The target is a DUF1177 domain-containing protein.

Target sequence: MSIKQVIESIELLSAAHVDGETVATLLRSRGVADVTVTRVEENGLHTDFLACTLPGRNPEAPALGVVGRLGGVGARPAVTGLVSDADGAIVAVATALKLADMAASGDVLAGPVRIHTHICPHAATRPHQPVPMMKSPFAMRKMMTHEVHPKMAAILSVDTSRGNRFVNRRGVALTPVAKEGWLLRLPERMLDLMGWVSGELPVVLPLTTQDITPYENGLWHVNSIMQPTIVTTAPVVGVALTAQTTVPGCATGATNAFDLDVATRFCIEVAKQFGAGECAFHDEAEWAALQQRYGSLAHLQTVGHEA

Starting minibinder: HDSPYREWVLERAFLEAANEVIQFVMNRARNDPESREELRKELREVLERFGEYGSPFTQQEFQEVMQMLEDMLDRD

Modelled complex:
């Protein structure tokens, strides 16, 4: 159960003066030694990129990446609660806290887990009904370059997914795997893990080819959850906190502690198994056969040709 | 040996009550005493159900989370 760590993360990220160092201080206090905060500024905008590593028994085992998309935004006096969809950051911080508490109790991971998010305490917002939406401080490729570490051997991308005509339920869904321009089926182990933590049959979020291409190419994307895939060769799976409304956010009731707990428990279960080789993100022999038969789709990780 | 289904039902009831408290704190005026008291009552009813039917949580974890939720309700 991770609801304690979820509540701690919500409280922390809702504070009016939260920044990357505030979050790092909490993580260090719980025994996470490897925590860094990198403030990046451009054109008067800034954000704090937070990176931490939870060690495993085998430091040479492949590292799982957990990337919390649309990092936390502190509450501001003129706007109720968190300004924008912070679910990815909440799950990232809660996952780190829970893994740290497990390690303190002697429950040590088989391999390392890298947990990354960003904290933008003074995010610019754009008008939106019924609440303002957070405006990204930088272009998506720049954000992904900071959030995705080269040592992440596989990535869980955690993000809010606004309600839309394709998915309009409250819950937690998984995407197909994205790898080097390919969409691959989810492994059965991941579907089983989601079923275990949710108590429901797993839901798979539909993706299009556009969703795994760079946001800057000018094509319509259903959402940005898969954008980590544009800067890595690691397989990426989205962990989507889905909503019934078109505006996720604290003021709209889209933030749900039960769904945050489910997503956090899923990330923890994958963390426990990935470094032990029990939760592969793709079948390596099948991957090799796809490359042999069809070649590379890595050009889909670029903006492509001008129209 | 409690049923896995019974434990799952109790866990969901607890998480739904916790979610209502969090939503109250994040999305509502903190100076509405009637809503605050209704949520406090709901929280205590969840505690009583765990006492009657057993809990899949450790007693310490449950008490910590209950205290965190009550503290959230008591903030101005």
């Amino acid at each position: 159960m991770s609801i304690k760590q979820v509540i701690e993360s919500i409280e922390l990220l809702s504070a009016a003066h939260v920044d990357g160092e505030t979050v790092a201080t909490l993580l260090r206090s719980r025994g996470v030694a490897d925590v860094t905060v990198t403030r990046v500024e451009e054109n008067g905008l800034h954000t704090d990129f937070l990176a931490c590593t939870l060690p495993g028994r085998n430091p040479e085992a492949p590292a799982l990446g957990v990337v919390g998309r649309l990092g936390g935004v502190g509450a501001r006096p003129a706007v109720t609660g968190l300004v924008s969809d912070a679910d990815g950051a909440i799950v990232a911080v809660a996952t780190a806290l829970k893994l740290a508490d497990m390690a303190a109790s002697g429950d040590v991971l088989a391999g390392p887990v890298r947990i990354h998010t960003h904290i933008c305490p003074h995010a610019a917002t754009r008008p939106h009904q019924p609440v303002p939406m957070m405006k990204s401080p930088f272009a998506m490729r720049k954000m992904m370059t900071h959030e995705v570490h080269p040592k992440m051997a596989a990535i869980l991308s955690v993000d809010t997914s606004r309600g839309n005509r394709f998915v309009n339920r409250r819950g937690v869904a998984l995407t197909p795997v994205a790898k080097e321009g390919w969409l691959l089926r989810l492994p059965e182990r991941m579907l089983d893990l989601m079923g275990w933590v949710s108590g429901e049959l797993p839901v798979v979020l539909p993706l299009t080819t556009q969703d795994i291409t760079p946001y800057e190419n000018g094509l319509w994307h259903v959402n940005s959850i898969m954008q980590p895939t544009i800067v890595t060769t690691a397989p990426v799976v989205g962990v989507a906190l889905t909503a019934q409304t078109t505006v996720p956010g604290c003021a709209t009731g889209a933030t749900n502690a039960f769904d945050l707990d489910v997503a956090t428990r899923f990330c923890i279960e994958v963390a426990k198994q990935f470094g032990a080789g029990e939760c592969a993100f793709h079948d390596e022999a099948e991957w090799a056969a796809l490359q042999q038969r069809y070649g590379s789709l890595a050009h889909l990780q670029t903006v492509g040709h001008e129209a | 040996h409690d049923s896995p289904y019974r434990e799952w039902v109790l866990e969901r009831a607890f998480l739904e009550a916790a979610n209502e408290v969090i939503q109250f704190v994040m999305n509502r005026a903190r100076n509405d005493p009637e809503s605050r008291e209704e949520l406090r009552k709901e929280l205590r009813e969840v505690l009583e159900r765990f006492g009657e039917y057993g809990s899949p949580f450790t007693q310490q974890e449950f008490q910590e989370v209950m205290q965190m939720l009550e503290d959230m309700l008591d903030r101005d």

All structures and binding effects described here are predictions, and nothing has been measured.

## Mutant 1: A18V

A18, in the binder's first helix, has no steady contact with the target. With valine there, the design ranks about the same, so the starting sequence remains the baseline. V18 does reach target I3, but this small hydrophobic contact apparently adds little.

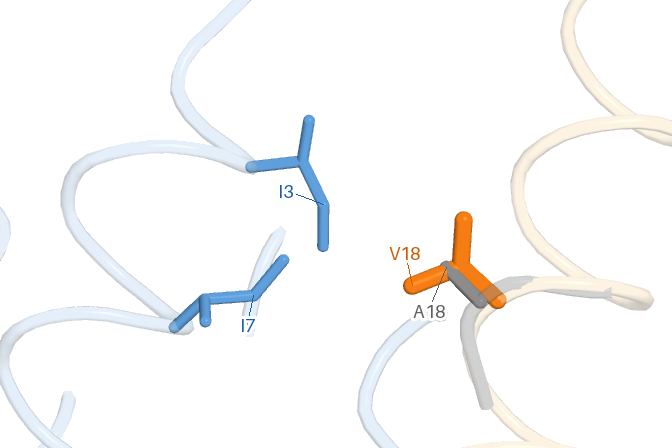
A18V beside target I3 and I7, with the old side chain in gray, the new one in orange and target residues in blue. These views use one predicted model apiece and draw its polar contacts as dashes; the text counts only contacts that most of the models share.

## Mutant 2: E16R/M72F

Binder E16 in helix 1 grazes target F258, while M72 in helix 3 rests against target E11. The pair is predicted to weaken binding and is dropped. No reliable pose emerges. A rigid ring may fit poorly where flexible methionine lay, but either change could be responsible.

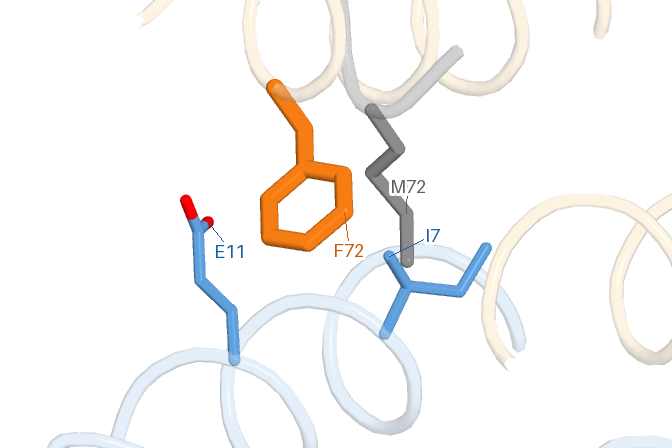
M72F with target I7 and E11.

## Mutant 3: E16R/M26Q

E16R, beside target F258, returns with a change at M26, which lies against target L82 and C250 from further along helix 1. This mutant ranks better and becomes the baseline.

R16 still only brushes F258. Q26 sits against target G253 and hydrogen bonds to both the backbone and side chain of target T255. An amide that pairs with this loop's polar groups is the likelier source of the gain, although M26Q is not tested alone.

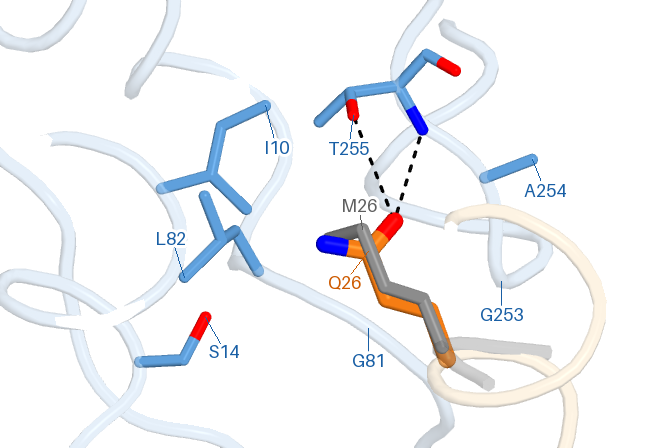
M26Q among target L82, G253, A254 and T255.

## Mutant 4: F57W/M68I

Both positions are in helix 3, where F57 touches target M1 and M68 covers target I7 and E8. Together the changes are predicted to diminish binding, and neither is kept. The complex cannot be modelled with confidence. Tryptophan may be too bulky, or β-branched isoleucine may lack methionine's reach.

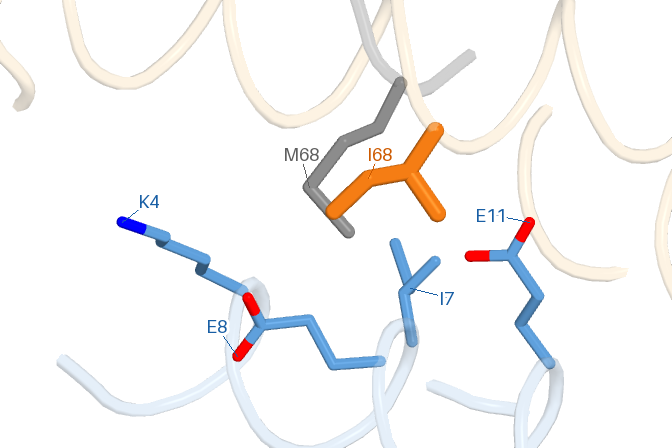
M68I facing target K4, I7, E8 and E11.

## Mutant 5: L15V

L15 sits midway along helix 1, against target I3 and F258. Shortening it to valine is predicted to strengthen binding, and the change joins the baseline.

V15 keeps both partners and also touches target D261. Binder E11 gains a hydrogen bond to the backbone of target M1, binder N19 reaches F258, and binder F62 replaces F57 against M1. The smaller side chain probably lets the helix settle more snugly.

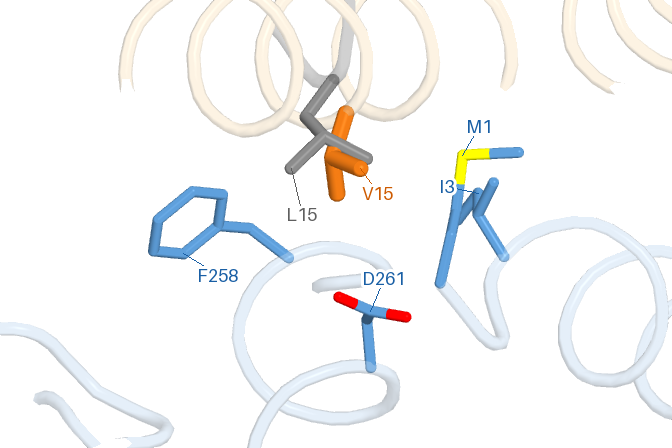
L15V with target M1, I3, F258 and D261.

## Mutant 6: R12Q/M68A

R12 in helix 1 hydrogen bonds to the backbone of target S198 and leans on target F258, while binder M68 contacts target I7. The mutant ranks far worse and is discarded. There is no trustworthy pose to inspect, but shortening both side chains plausibly removes support from two helices at once.

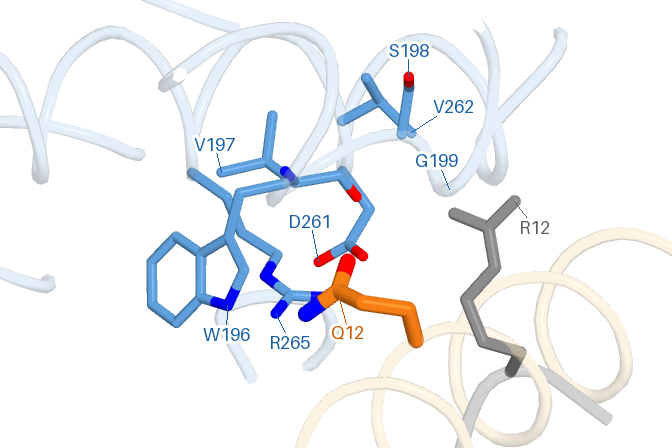
R12Q overlaid on the baseline pose, near target S198, G199, D261 and R265.

## Mutant 7: F62M

F62 in helix 3 now lies against target M1. Methionine here is predicted to boost binding and is carried forward. M62 holds the same contact, and binder F14 and V15 also close in on M1. A flexible chain may leave more room than a ring for this hydrophobic cluster to form around the target's N-terminus.

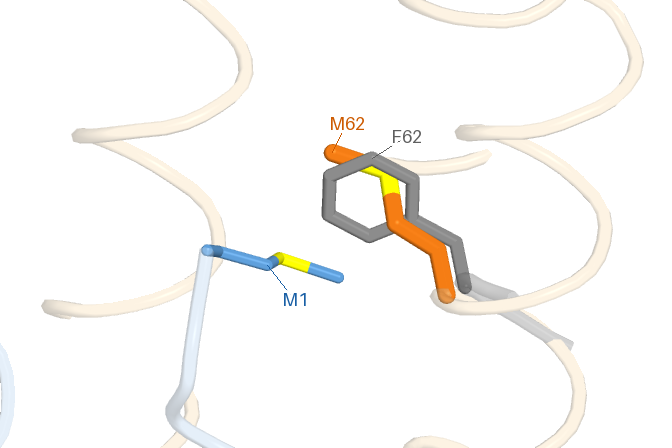
F62M next to target M1.

## Mutant 8: W8F/E34A

W8, early in helix 1, rests on target G199, whereas E34 in helix 2 makes no lasting target contact. The pair ranks better, and both changes enter the baseline.

F8 still covers G199, and A34 stays off the interface, so the contacts do not explain the gain. The smaller ring might suit the target loop, or alanine might stabilize helix 2.

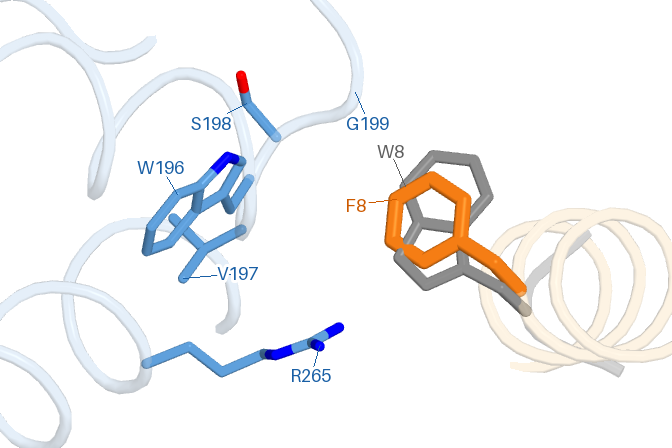
W8F beside target W196, V197, S198 and G199.

## Mutant 9: Q23S/E64R

Q23 in helix 1 hydrogen bonds to the backbone of target T255, and E64 in helix 3 forms a salt bridge with target K4. Replacing both is predicted to weaken binding sharply, so the baseline stands.

The binder's placement is uncertain. Serine is probably too short to reach the loop, and arginine would put a positive charge beside the lysine. Either could be costly.

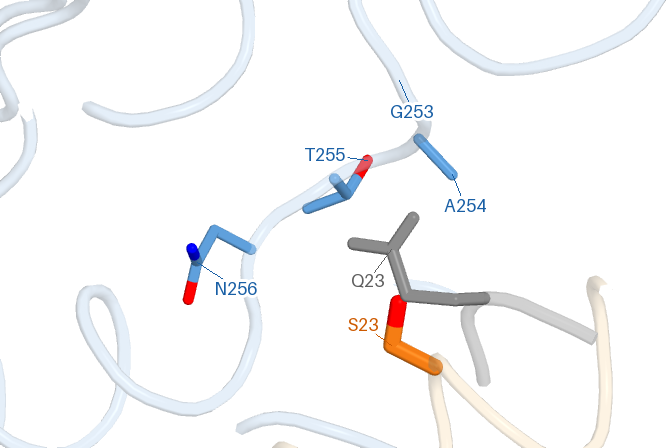
Q23S overlaid on the baseline pose, with target G253, A254, T255 and N256.

## Mutant 10: M68L/L69M

These helix 3 neighbors both touch target I7, and M68 also reaches target K4. With their identities swapped, the design ranks far worse and is set aside.

Both new residues still meet I7, but L68 misses K4. Binder E11 and V15 lose their hold on target M1, although binder F57 regains M1 and I22 touches target I10. The swap seems to shift the binder into a less favorable seat.

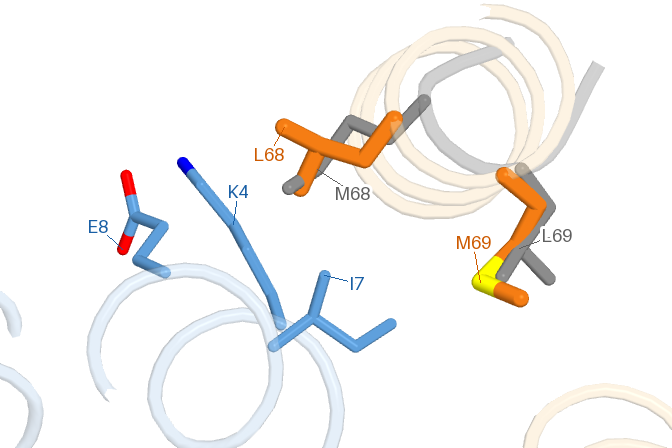
M68L/L69M opposite target K4, I7 and E8.

## Mutant 11: R16W/E61Y

In the current baseline, binder R16 lies against target F258. E61 in helix 3 touches target M1 and forms a salt bridge with target K98. The two aromatic replacements are predicted to diminish binding greatly and are not kept. No dependable pose is available. Tyrosine cannot preserve the charge pair, and either large ring might crowd the interface.

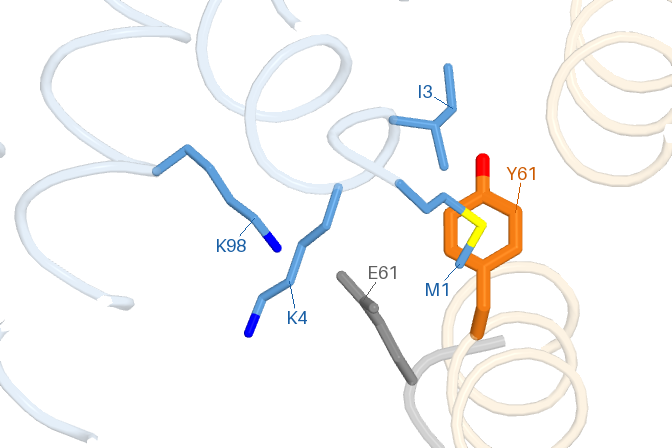
E61Y overlaid on the baseline pose, near target M1, I3, K4 and K98.

## Mutant 12: E11D/T58Y

Binder E11 in helix 1 lies against target M1, hydrogen bonds to its backbone and pairs with target R265. T58 in helix 3 only skims M1. This mutant ranks worse, leaving the baseline unchanged.

D11 keeps the salt bridge but loses M1. Y58 now presses on M1, while binder V15 loses that contact and M68 leaves target K4. Aspartate may be too short to serve both partners, or tyrosine may displace its neighbors.

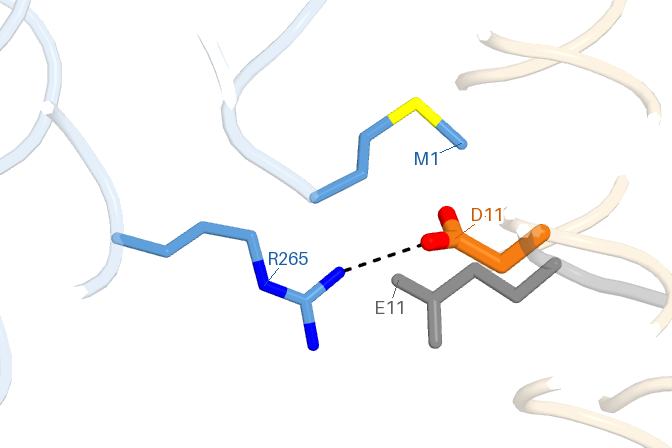
Binder E11D with target M1 and R265.

## Mutant 13: R12F/R30A

Binder R12 contacts target F258, and R30, late in helix 1, has no steady partner on the target. The combination is predicted to weaken binding substantially and is rejected.

F12 hardly meets F258, so no useful ring stacking appears. Binder F14 gains target I3, but the binder loses E11's hydrogen bond to target M1, V15's contact with M1 and E61's salt bridge to target K98. Arginine's long, flexible chain may suit position 12 better, though R30A could contribute too.

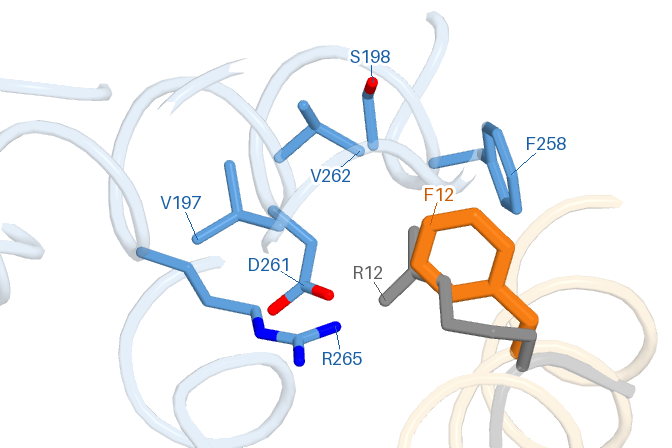
R12F among target S198, F258, D261 and R265.

## Mutant 14: M68A

Binder M68, which spans target K4 and I7, is now changed alone. The alanine mutant ranks far worse, so methionine stays.

Although no convincing pose results, the likely cause is lost packing against the target's first helix. This change could by itself account for mutant 6. It also fits the isoleucine and leucine results in mutants 4 and 10, suggesting that reach and shape matter as well as hydrophobicity.

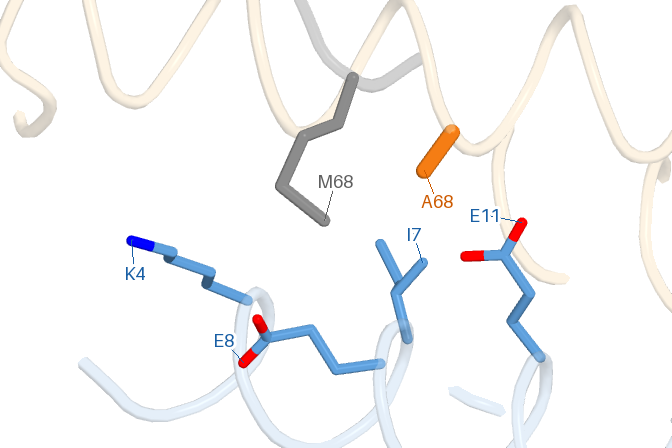
M68A facing target K4, I7, E8 and E11.

## Mutant 15: E61D/M62L

Both helix 3 residues touch target M1, and E61 also pairs with target K98. These conservative changes are predicted to diminish binding and are dropped.

D61 keeps M1 but switches its salt bridge to target K4, and L62 scarcely reaches M1. Binder E11 and V15 also let go of M1. New contacts from binder F14, F57 and M68 apparently cannot make up for the disturbed cluster.

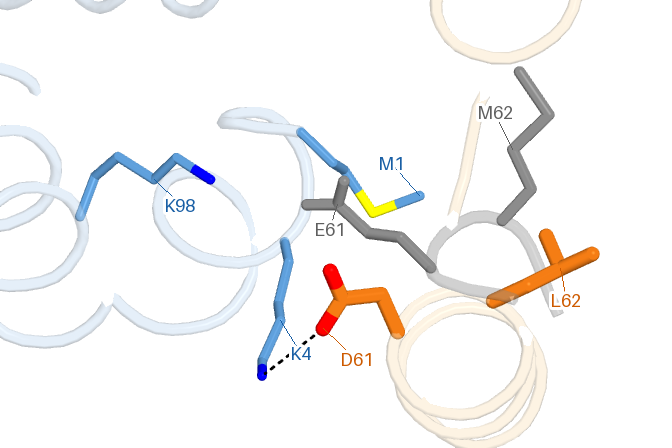
E61D/M62L with target M1, K4 and K98.

## Mutant 16: A29D/E70D

Neither A29 in helix 1 nor E70 in helix 3 has a stable target contact. The double aspartate mutant ranks better and becomes the baseline.

Both new residues remain off the interface. Elsewhere, binder N27 gains a hydrogen bond to the backbone of target G253, while M68 loses target K4. The benefit is presumably indirect, and the contacts do not show which change supplies it.

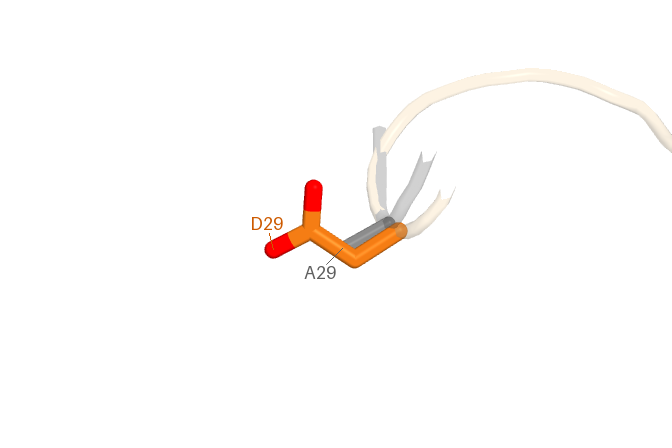
A29D, with no target residue near enough to be drawn.

## Mutant 17: E11S

Binder E11 still rests against target M1 and hydrogen bonds to its backbone. Serine is predicted to weaken binding severely, so glutamate is retained. The mutant cannot be placed reliably, but serine probably lacks the reach and charge to hold the target's N-terminus. That agrees with aspartate losing M1 in mutant 12.

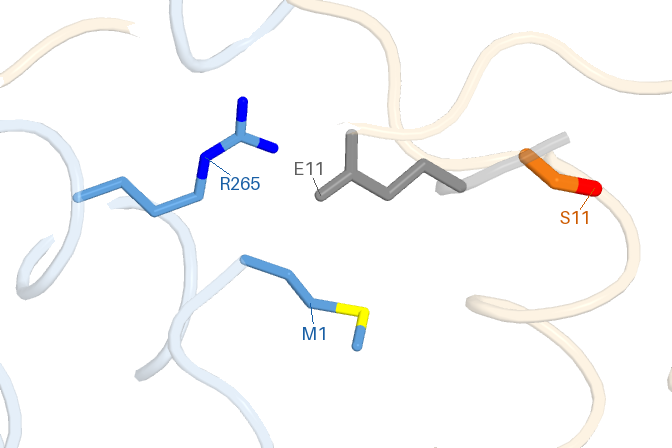
Binder E11S overlaid on the baseline pose, with target M1 and R265.

## The final design and the target's preferences

The best design comes from mutant 16. It carries W8F/L15V/E16R/M26Q/A29D/E34A/F62M/E70D, ranks far better than the start and has a confidently predicted interface.

Final sequence: HDSPYREFVLERAFVRAANEVIQFVQNRDRNDPASREELRKELREVLERFGEYGSPFTQQEMQEVMQMLDDMLDRD

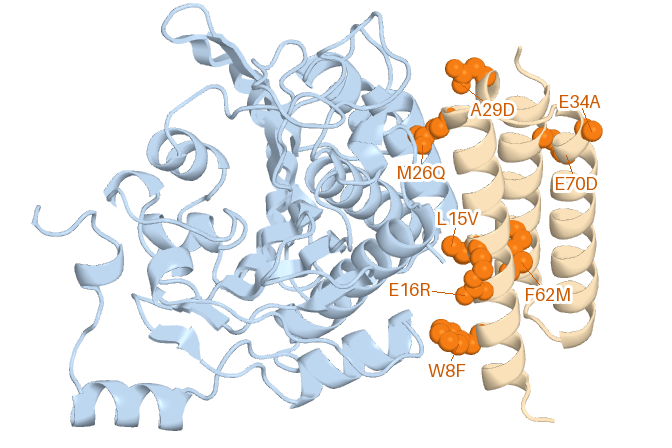
The whole final complex, with the target in pale blue, the binder in pale orange and side chains that differ from the start as orange spheres.

Around target M1 and I3, the predictions favor a close fit built from glutamate at binder position 11, a compact valine at 15 and a flexible methionine at 62. Along the target's first helix, they favor methionine at binder position 68, with the hydrophobic I22, V65 and L69 helping to cover target I3 and I7. Binder E61, E64 and R75 supply complementary charges for target K98, K4 and E11, respectively.

The target stretch from G253 to A257 appears to want amides, with binder N19, Q23, Q26 and N27 all hydrogen bonding to its backbone. Nearby, binder R12 and R16 lay their long chains against target F258, and binder F8 covers target V197 and G199.

The predictions argue most clearly against cutting binder E11 or M68 down to a small residue. Paired changes also suggest, less firmly, avoiding new or larger aromatics at binder positions 12, 16, 57, 58, 61 and 72, shorter side chains at 23 and 61, and a positive charge at 64.